# Shaping a nanobody interface against FAM136A

The target is protein FAM136A from Strongyloides.

Target sequence: MEKAQQRMTESMEEFIDEIDRKYLRRIKKEMFDCSSRCLDDRSLKRTETESCIESCSSSIEMAQKYFNKELGTLGEQLNRCVMSGYDKTVQKYGEPKNNEEAKKIQKLMETQVTNCVNDHIALLPNIEKKFVNDLYNKLK

Starting nanobody, numbered sequentially along its chain: QVQLVESGGGLVQAGGSLRLSCAASGFFISFWSVYWYRQAPGKEREWVAAISAFGNKTEYADSVKGRFTISRDNAKNTVYLQMNSLKPEDTAVYYCYVKSSSGYWGQGTQVTVSA

Predicted complex (target, then binder):
């Protein structure tokens, strides 16, 4: 469980870092350029300037919301994969009645959890591809 | 079995600090946004802070902005709330919440700030 959790965390961190390099830095640069133009507009009151700057972040917020939704969907799928493996293991070896039996079930599940994690890590490129088609290309 | 367990609450004098933890088990917390809520006696539960799954974007209620910091350690499957410059008005039961399709709440941890 701990090794599979670390693998999932590392893969997620790498994915997020790659999305930032490929797409989000450009969106963030455009947000800052937009904010700079807000500050140049000497006709705005102080509160209007703050509102102008706040509105410059809509694209980065949309991208973040998109990924939060897609990662949540992936998380639900991974959880179902792990729970299916647990149910099959319990059906084969019986319900654990104490901590020792629970640890045995967890150990028997180690390969199944690793396979679930690897299968769902493999879907991350599909999430990237969908983001580009559904949102990123339309922001330009 | 999905479970969220808060810890780190207690009694502290005004101006003090506490760090709350929300430890998840039975699922990978890295996929979901995590929220802290609090509920003072006789009041409705109110949102305090949030951290997103993607990008670790943080948001705070105006009443705690600048004093509280939410963070996550996905390797430990845990989210934290660092509370500094505590006020008696911060006295409440603090709950973590994971926004999944079903939504999961912790049991809560009591924070009491004395004058």
């Amino acid at each position: 469980m701990e090794k599979a959790q670390q693998r999932m965390t590392e893969s997620m961190e790498e994915f997020i870092d790659e999305i930032d390099r490929k797409y989000l830095r450009r969106i963030k640069k455009e947000m800052f350029d937009c904010s700079s133009r807000c500050l140049d507009d000497r006709s705005l009151k102080r509160t209007e300037t703050e509102s102008c700057i706040e509105s410059c972040s809509s694209s980065i917020e949309m991208a973040q919301k998109y990924f939060n939704k897609e990662l949540g969907t992936l998380g639900e799928q991974l959880n179902r994969c792990v729970m299916s493996g647990y149910d099959k293991t319990v059906q084969k070896y019986g319900e654990p009645k104490n901590n020792e039996e629970a640890k045995k079930i967890q150990k028997l599940m180690e390969t199944q959890v690793t396979n679930c994690v690897n299968d769902h890590i493999a879907l991350l490129p599909n999430i990237e591809k969908k983001f580009v088609n559904d949102l990123y290309n339309k922001l330009k | 079995q999905v479970q969220l367990v808060e810890s780190g609450g207690g009694l502290v004098q005004a101006g003090g600090s506490l760090r709350l933890s929300c430890a998840a088990s039975g699922f990978f917390i890295s996929f979901w946004s995590v929220y802290w809520y609090r509920q003072a006696p006789g009041k409705e539960r109110e949102w305090v802070a949030a951290i997103s799954a993607f990008g670790n974007k943080t948001e705070y209620a105006d009443s705690v902005k600048g004093r509280f910091t939410i963070s996550r350690d996905n390797a430990k499957n845990t989210v934290y709330l660092q509370m500094n410059s505590l006020k008696p008005e911060d006295t409440a039961v603090y709950y973590c919440y994971v926004k999944s399709s079903s939504g999961y709440w912790g049991q809560g941890t009591q924070v009491t700030v004395s004058a």

All structures and outcomes here are computed predictions rather than measurements.

## The CDR2 and CDR3 loops

The first candidate, Phe54→Leu + Ser101→Pro, is predicted to weaken the interaction. In the starting binder, Phe54 rests against target residues including Ile16, Phe67 and Leu71, while Ser101 hydrogen-bonds to the target's Glu76 through both backbone and side chain. The variant has no reliable pose. Leucine offers less surface and proline can donate neither bond, so either could be responsible.

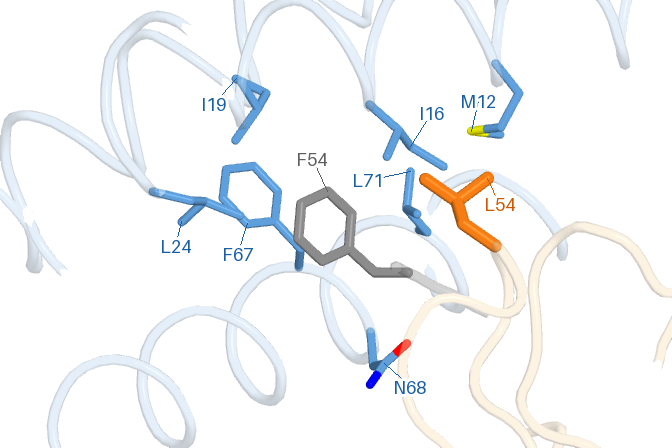
Phe54→Leu overlaid on the earlier pose, with the old side chain gray, the new one orange, and target residues including Ile16, Phe67 and Leu71 blue. Here and below, any dashes link polar atoms that lie close in one sampled model; the text follows the consensus of the predictions, so the two can differ.

From what the model says, Gly55→Asp + Ser101→Arg likely diminishes binding. The binder's Gly55 has no steady contact to lose, and arginine might seem a good partner for the target's Glu76. Yet no dependable pose emerges, perhaps because the loops need glycine's flexibility or serine's small hydroxyl.

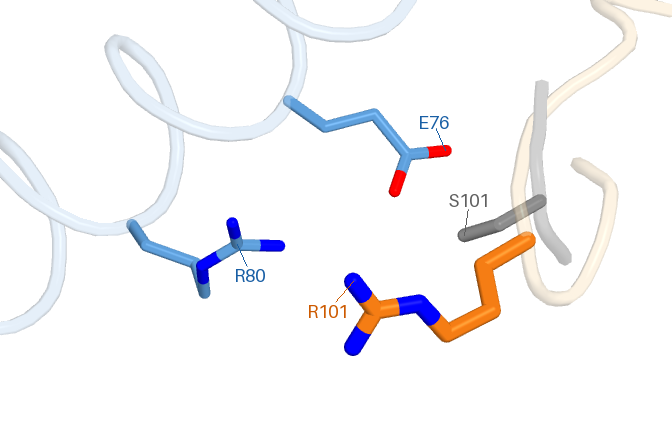
Ser101→Arg with the target's Glu76 and Arg80.

## CDR1 and the target's helices

For Phe28→Tyr, the computed call on binding is strongly unfavorable. The binder's Phe28 lies against the target's Gln5, Leu78 and Val117, and the tyrosine version cannot be placed with confidence. The only addition is a hydroxyl, which is probably costly to bury in this largely nonpolar spot.

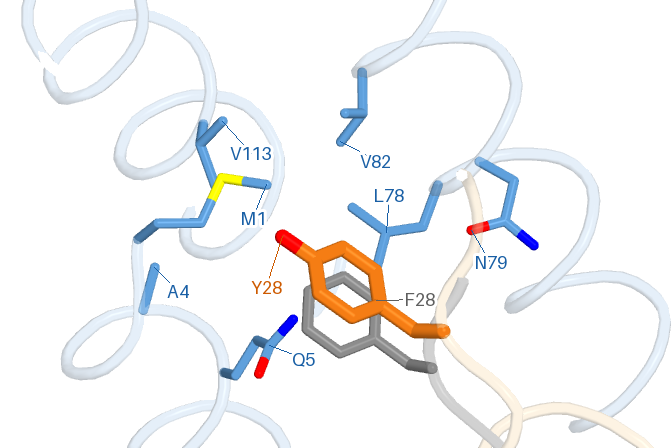
Phe28→Tyr among the target's Gln5, Leu78, Val82 and Val113.

The Phe31→Leu + Ser52→Arg variant shows much poorer predicted binding. The binder's Phe31 covers a patch that includes the target's Met8, Met12 and Leu78, while Ser52 in CDR2 only grazes the target's Asn68. With no trustworthy pose, a lost ring and a crowding arginine are both plausible causes. The starting design remains the current lead.

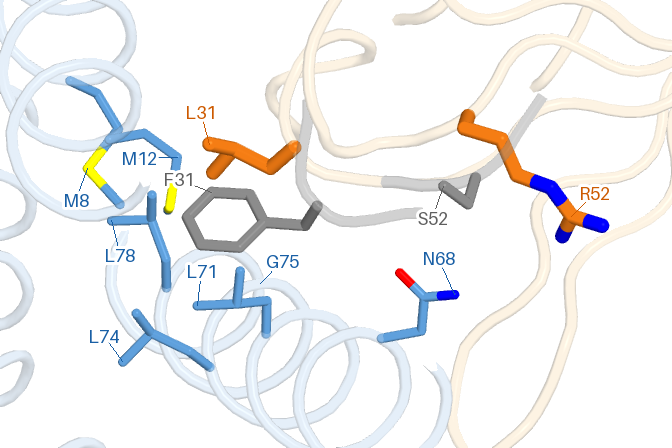
Phe31→Leu + Ser52→Arg with the target's Met8, Met12, Asn68 and Leu78.

The thing to know about Gly26→Leu is that it greatly strengthens the modelled interaction. Glycine merely brushes the target's Asn79, whereas leucine reaches its Tyr86 and Met109. The binder's Phe27 now meets target Asn79, and its Phe28 gains a backbone hydrogen bond to that residue plus contact with target Val82. These gains apparently outweigh some lost packing by binder Phe31 and a lost backbone hydrogen bond from binder Ala53 to target Asn68. This candidate becomes the current lead.

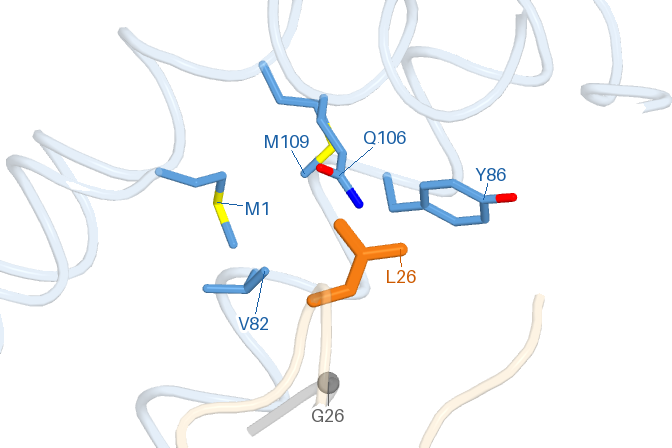
Gly26→Leu with the target's Val82, Tyr86 and Met109.

## Around the target's Gly75 and Glu76

According to the model, Phe31→Val + Trp32→Asn likely reduces binding. Valine keeps the target's Met8, Met12 and Gly75 but loses Leu78. Asparagine trades tryptophan's packing against target Gly75 and Glu76 for a hydrogen bond to Asn79. The pose shifts and the binder's Phe28 loses its backbone bond, suggesting that the smaller pair seats the loop less well.

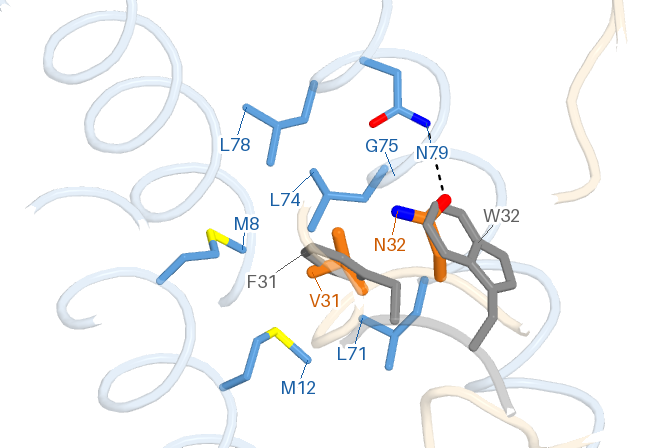
Phe31→Val + Trp32→Asn with the target's Met8, Met12, Gly75 and Asn79.

The predicted verdict on Phe31→Tyr is strongly unfavorable. Both rings touch the target's Met8, Met12, Gly75 and Leu78, and the small rearrangements elsewhere do not explain so large a drop. One possibility is the cost of stripping water from the hydroxyl.

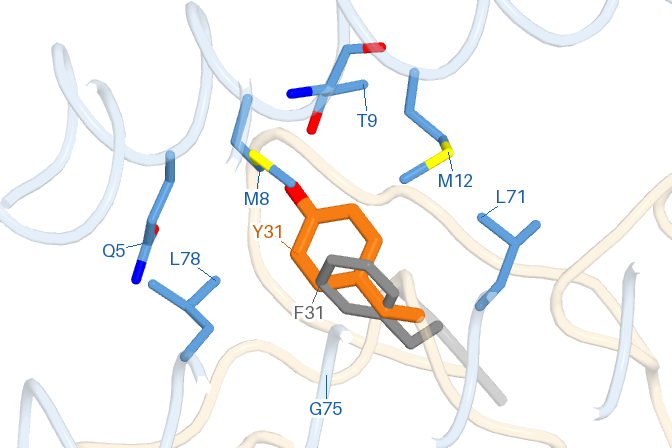
Phe31→Tyr with the target's Met8, Met12, Gly75 and Leu78.

The Ser100→Thr variant shows essentially unchanged binding in the prediction. Either side chain at this CDR3 position only skims the target's Glu76, so the extra methyl group seems to have little to do. The current lead keeps serine.

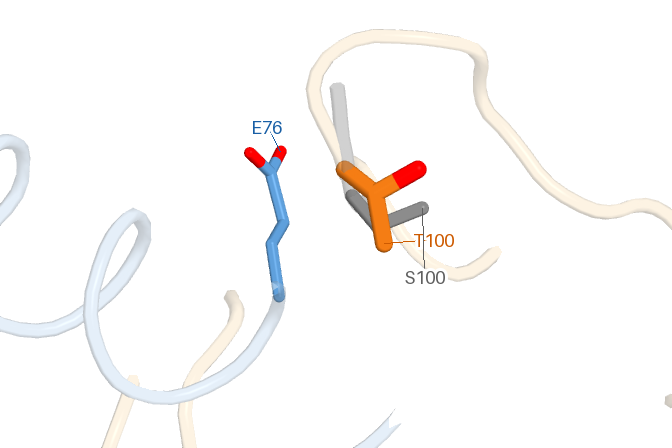
Ser100→Thr beside the target's Glu76.

Phe31→Leu + Trp32→Lys is expected to weaken the interaction severely. It removes two rings that together cover the target's Met8, Met12, Gly75, Glu76 and Leu78, and no convincing pose remains. A glycine leaves a flat, exposed stretch of helix, which may suit an aromatic face better than a flexible, charged chain.

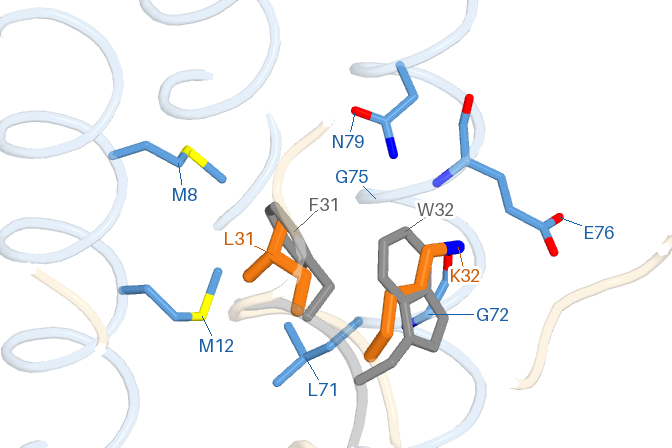
Phe31→Leu + Trp32→Lys with the target's Met8, Met12, Gly75 and Glu76.

## The Met8 and Met12 patch and the surrounding loops

From what the model says, Ser30→Met likely enhances binding. Serine makes no lasting contact, but methionine lies along the target's Met8, Thr9 and Met12, and the binder's Phe54 picks up target Leu71. A long, nonpolar side chain plausibly covers surface that serine cannot reach. Met30 joins Leu26 in the current lead.

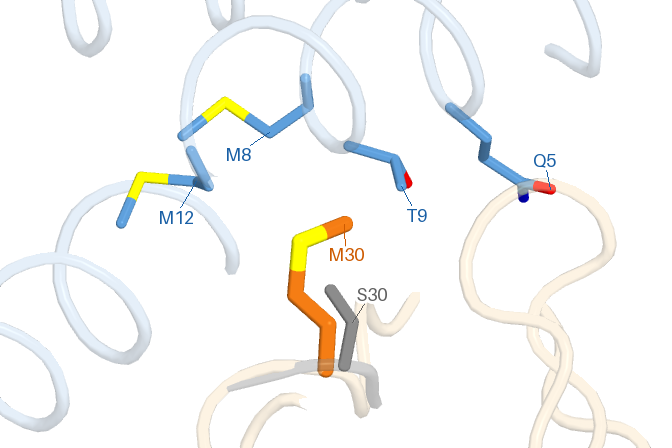
Ser30→Met with the target's Gln5, Met8, Thr9 and Met12.

For Phe28→Trp + Phe31→Leu, the computed call is strongly unfavorable. In the current lead, Phe28 nestles among the target's Gln5, Met8, Leu78, Val82, Val113 and Val117. The variant has no reliable placement. Tryptophan may overfill that space, or leucine may underfill the neighboring one.

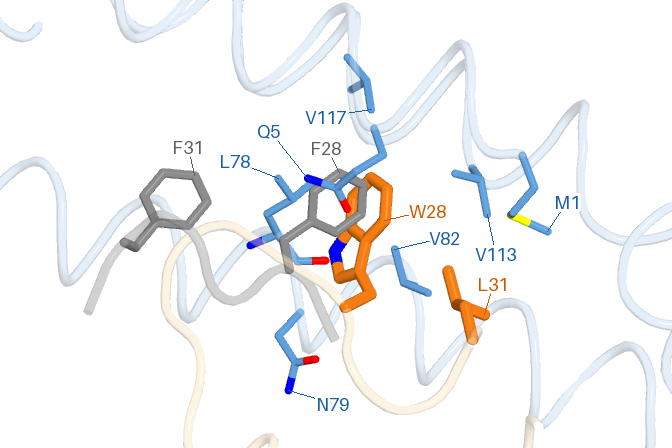
Phe28→Trp + Phe31→Leu with the target's Leu78, Val82, Val113 and Val117.

The Met30→Phe + Phe31→Leu variant shows far poorer modelled binding. Both positions leave the target's Met8 and Met12 as the binder adopts a different pose. Phe30 lands on target Val82, Met83 and Tyr86, while Leu31 meets target Met1 and Met109 and forms a backbone hydrogen bond to Gln106. The new contacts appear to be a poor trade.

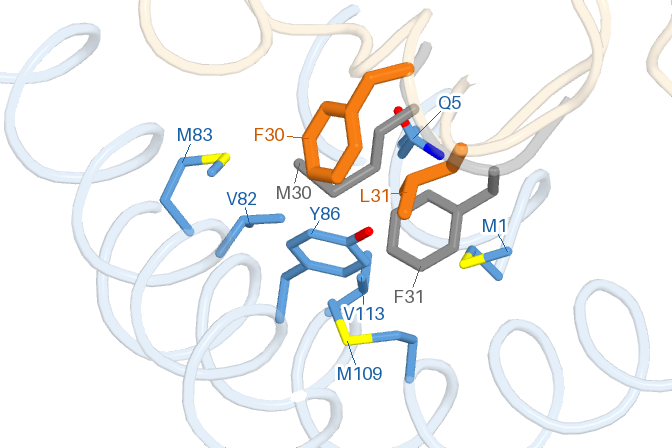
Met30→Phe + Phe31→Leu, with the old binder overlaid on the new pose, near the target's Met83, Tyr86 and Met109.

The thing to know about Asn56→Gly is that it leaves the predicted interaction about where it was. Neither residue at this CDR2 position holds a contact with the target, which fits that result. The current lead stays as it is.

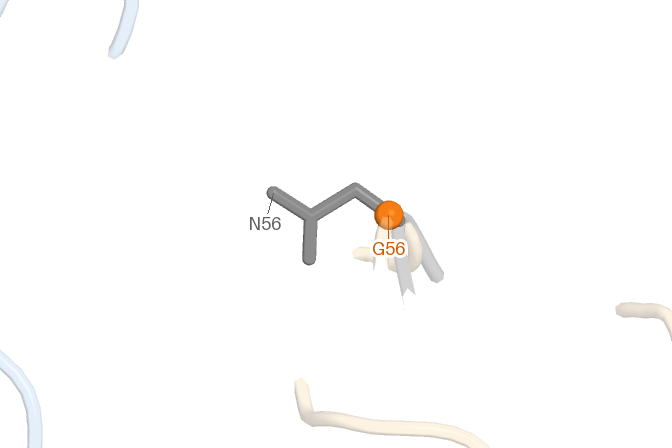
Asn56→Gly, with no target residue close enough to draw.

The model suggests that Met30→Ile sharply diminishes binding. The pose changes, and position 30 moves from the target's Met8, Thr9 and Met12 to its Met83 and Tyr86. Being nonpolar is apparently not enough: isoleucine branches next to the backbone and may not fit where slender methionine does.

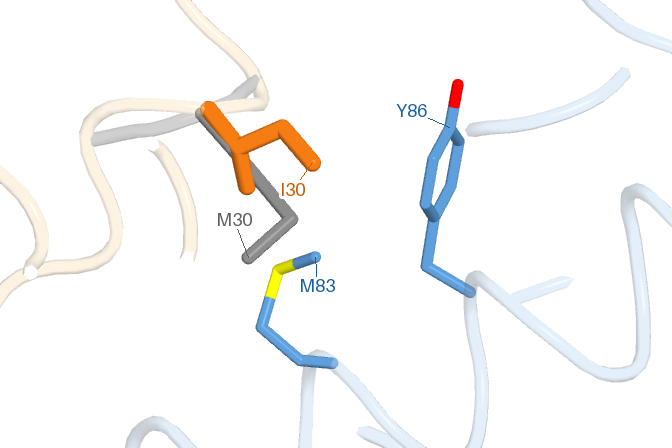
Met30→Ile, with the old binder overlaid on the new pose, near the target's Met83 and Tyr86.

## The aromatic side chains of CDR1

Phe31→Asn receives a strongly unfavorable call in the prediction. Asparagine hydrogen-bonds to the backbone of the target's Leu71 and touches Leu71 and Gly75, but gives up Met8, Met12 and Leu78. The polar bond probably cannot repay that much lost hydrophobic packing.

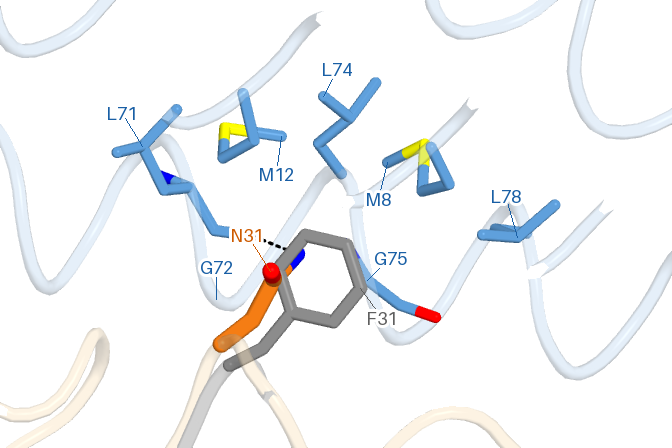
Phe31→Asn with the target's Met8, Met12, Leu71 and Gly75.

The Leu26→Ile + Phe28→Tyr variant shows much poorer computed binding. Isoleucine keeps the target's Tyr86 but exchanges Met109 for Met83. Tyrosine retains the backbone bond to target Asn79 while losing Met8, Val82 and Val113. Its earlier showing alone makes tyrosine a suspect, though isoleucine may contribute.

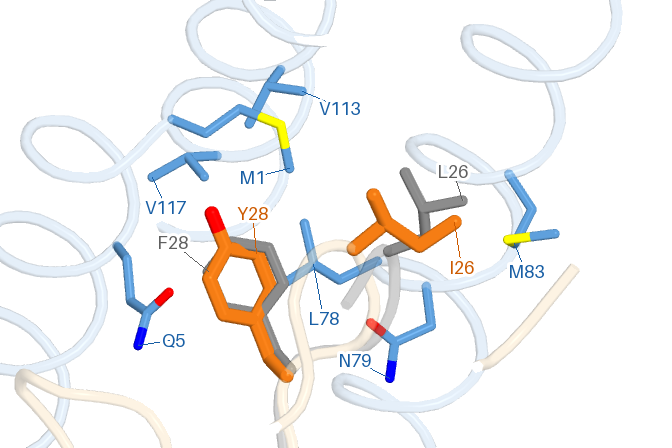
Leu26→Ile + Phe28→Tyr with the target's Leu78, Asn79, Met83 and Val117.

Phe28→Arg + Phe31→Pro is predicted to weaken the interaction greatly. The rings that share the target's Met8 and Leu78 are both gone, and the model settles on no clear pose. Arginine would bring charge into a greasy site, and proline may distort the loop.

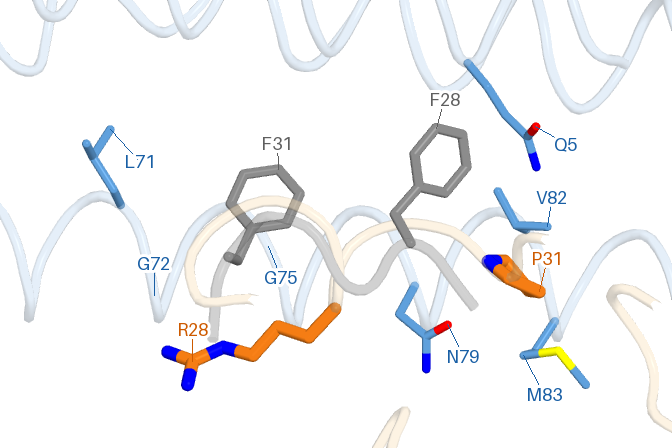
Phe28→Arg + Phe31→Pro with the target's Gln5, Gly75, Asn79 and Val82.

From what the model says, Trp32→Phe + Asn56→Gly likely enhances binding. Phenylalanine rests on the target's Gly75 and Glu76 just as tryptophan does, and binder position 56 still has no steady partner, so the contacts do not explain the gain. Since Asn56→Gly alone is about neutral, the smaller ring is the likelier cause. Both mutations are carried forward.

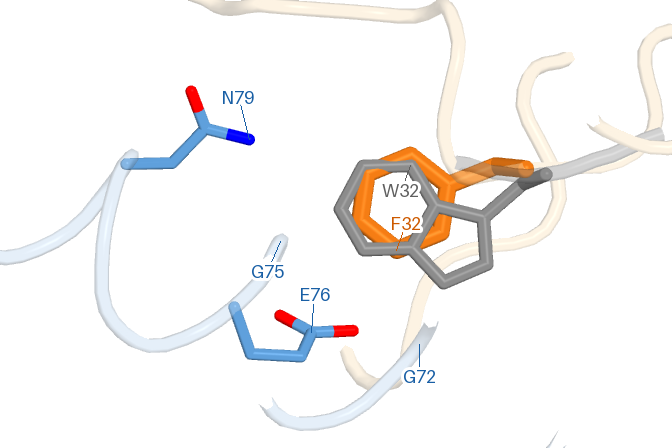
Trp32→Phe with the target's Gly72, Gly75, Glu76 and Asn79.

## The interface as a whole

The best design overall carries Gly26→Leu + Ser30→Met + Trp32→Phe + Asn56→Gly. Its interface is modelled with confidence, and its predicted binding is far better than the starting nanobody's.

Final sequence: QVQLVESGGGLVQAGGSLRLSCAASLFFIMFFSVYWYRQAPGKEREWVAAISAFGGKTEYADSVKGRFTISRDNAKNTVYLQMNSLKPEDTAVYYCYVKSSSGYWGQGTQVTVSA

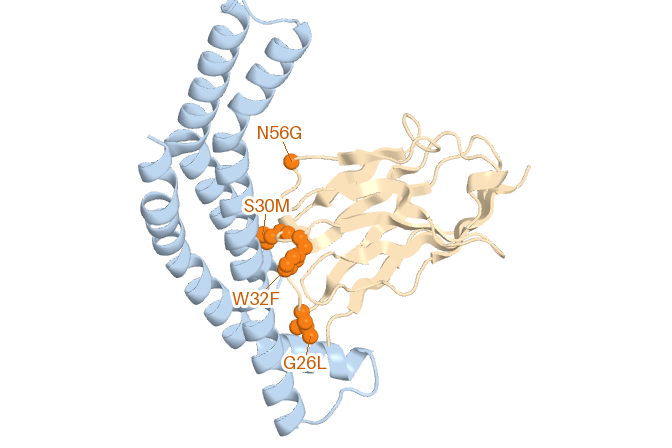
The whole final complex, with the target pale blue, the binder pale orange, and side chains that differ from the start as orange spheres.

The predictions favor a hydrophobic CDR1 fitted closely to the target's helices. That means leucine at binder position 26 for target Val82, Tyr86 and Met109, and flexible methionine at 30 for target Met8, Thr9 and Met12. Phenylalanine is preferred at 28 for the target's Leu78 and nearby valines, at 31 for its Met8, Met12 and Leu78, and probably at 32 over its Gly75 and Glu76.

Around that core, the favored binder keeps Phe54 against target Met12, Ile16 and Leu71, and Ser101 hydrogen-bonded to target Glu76. Its framework residues Asn74 and Ala75 add backbone bonds to target Thr9, while the swaps tried singly at binder positions 56 and 100 matter little.

The predictions argue against a hydroxyl on the ring at binder position 28 or 31, a small polar residue at 31, and isoleucine at 30. Every candidate that replaces Phe28 or Phe31 fares worse, so those rings are best kept while new nonpolar contacts are built from the small residues beside them.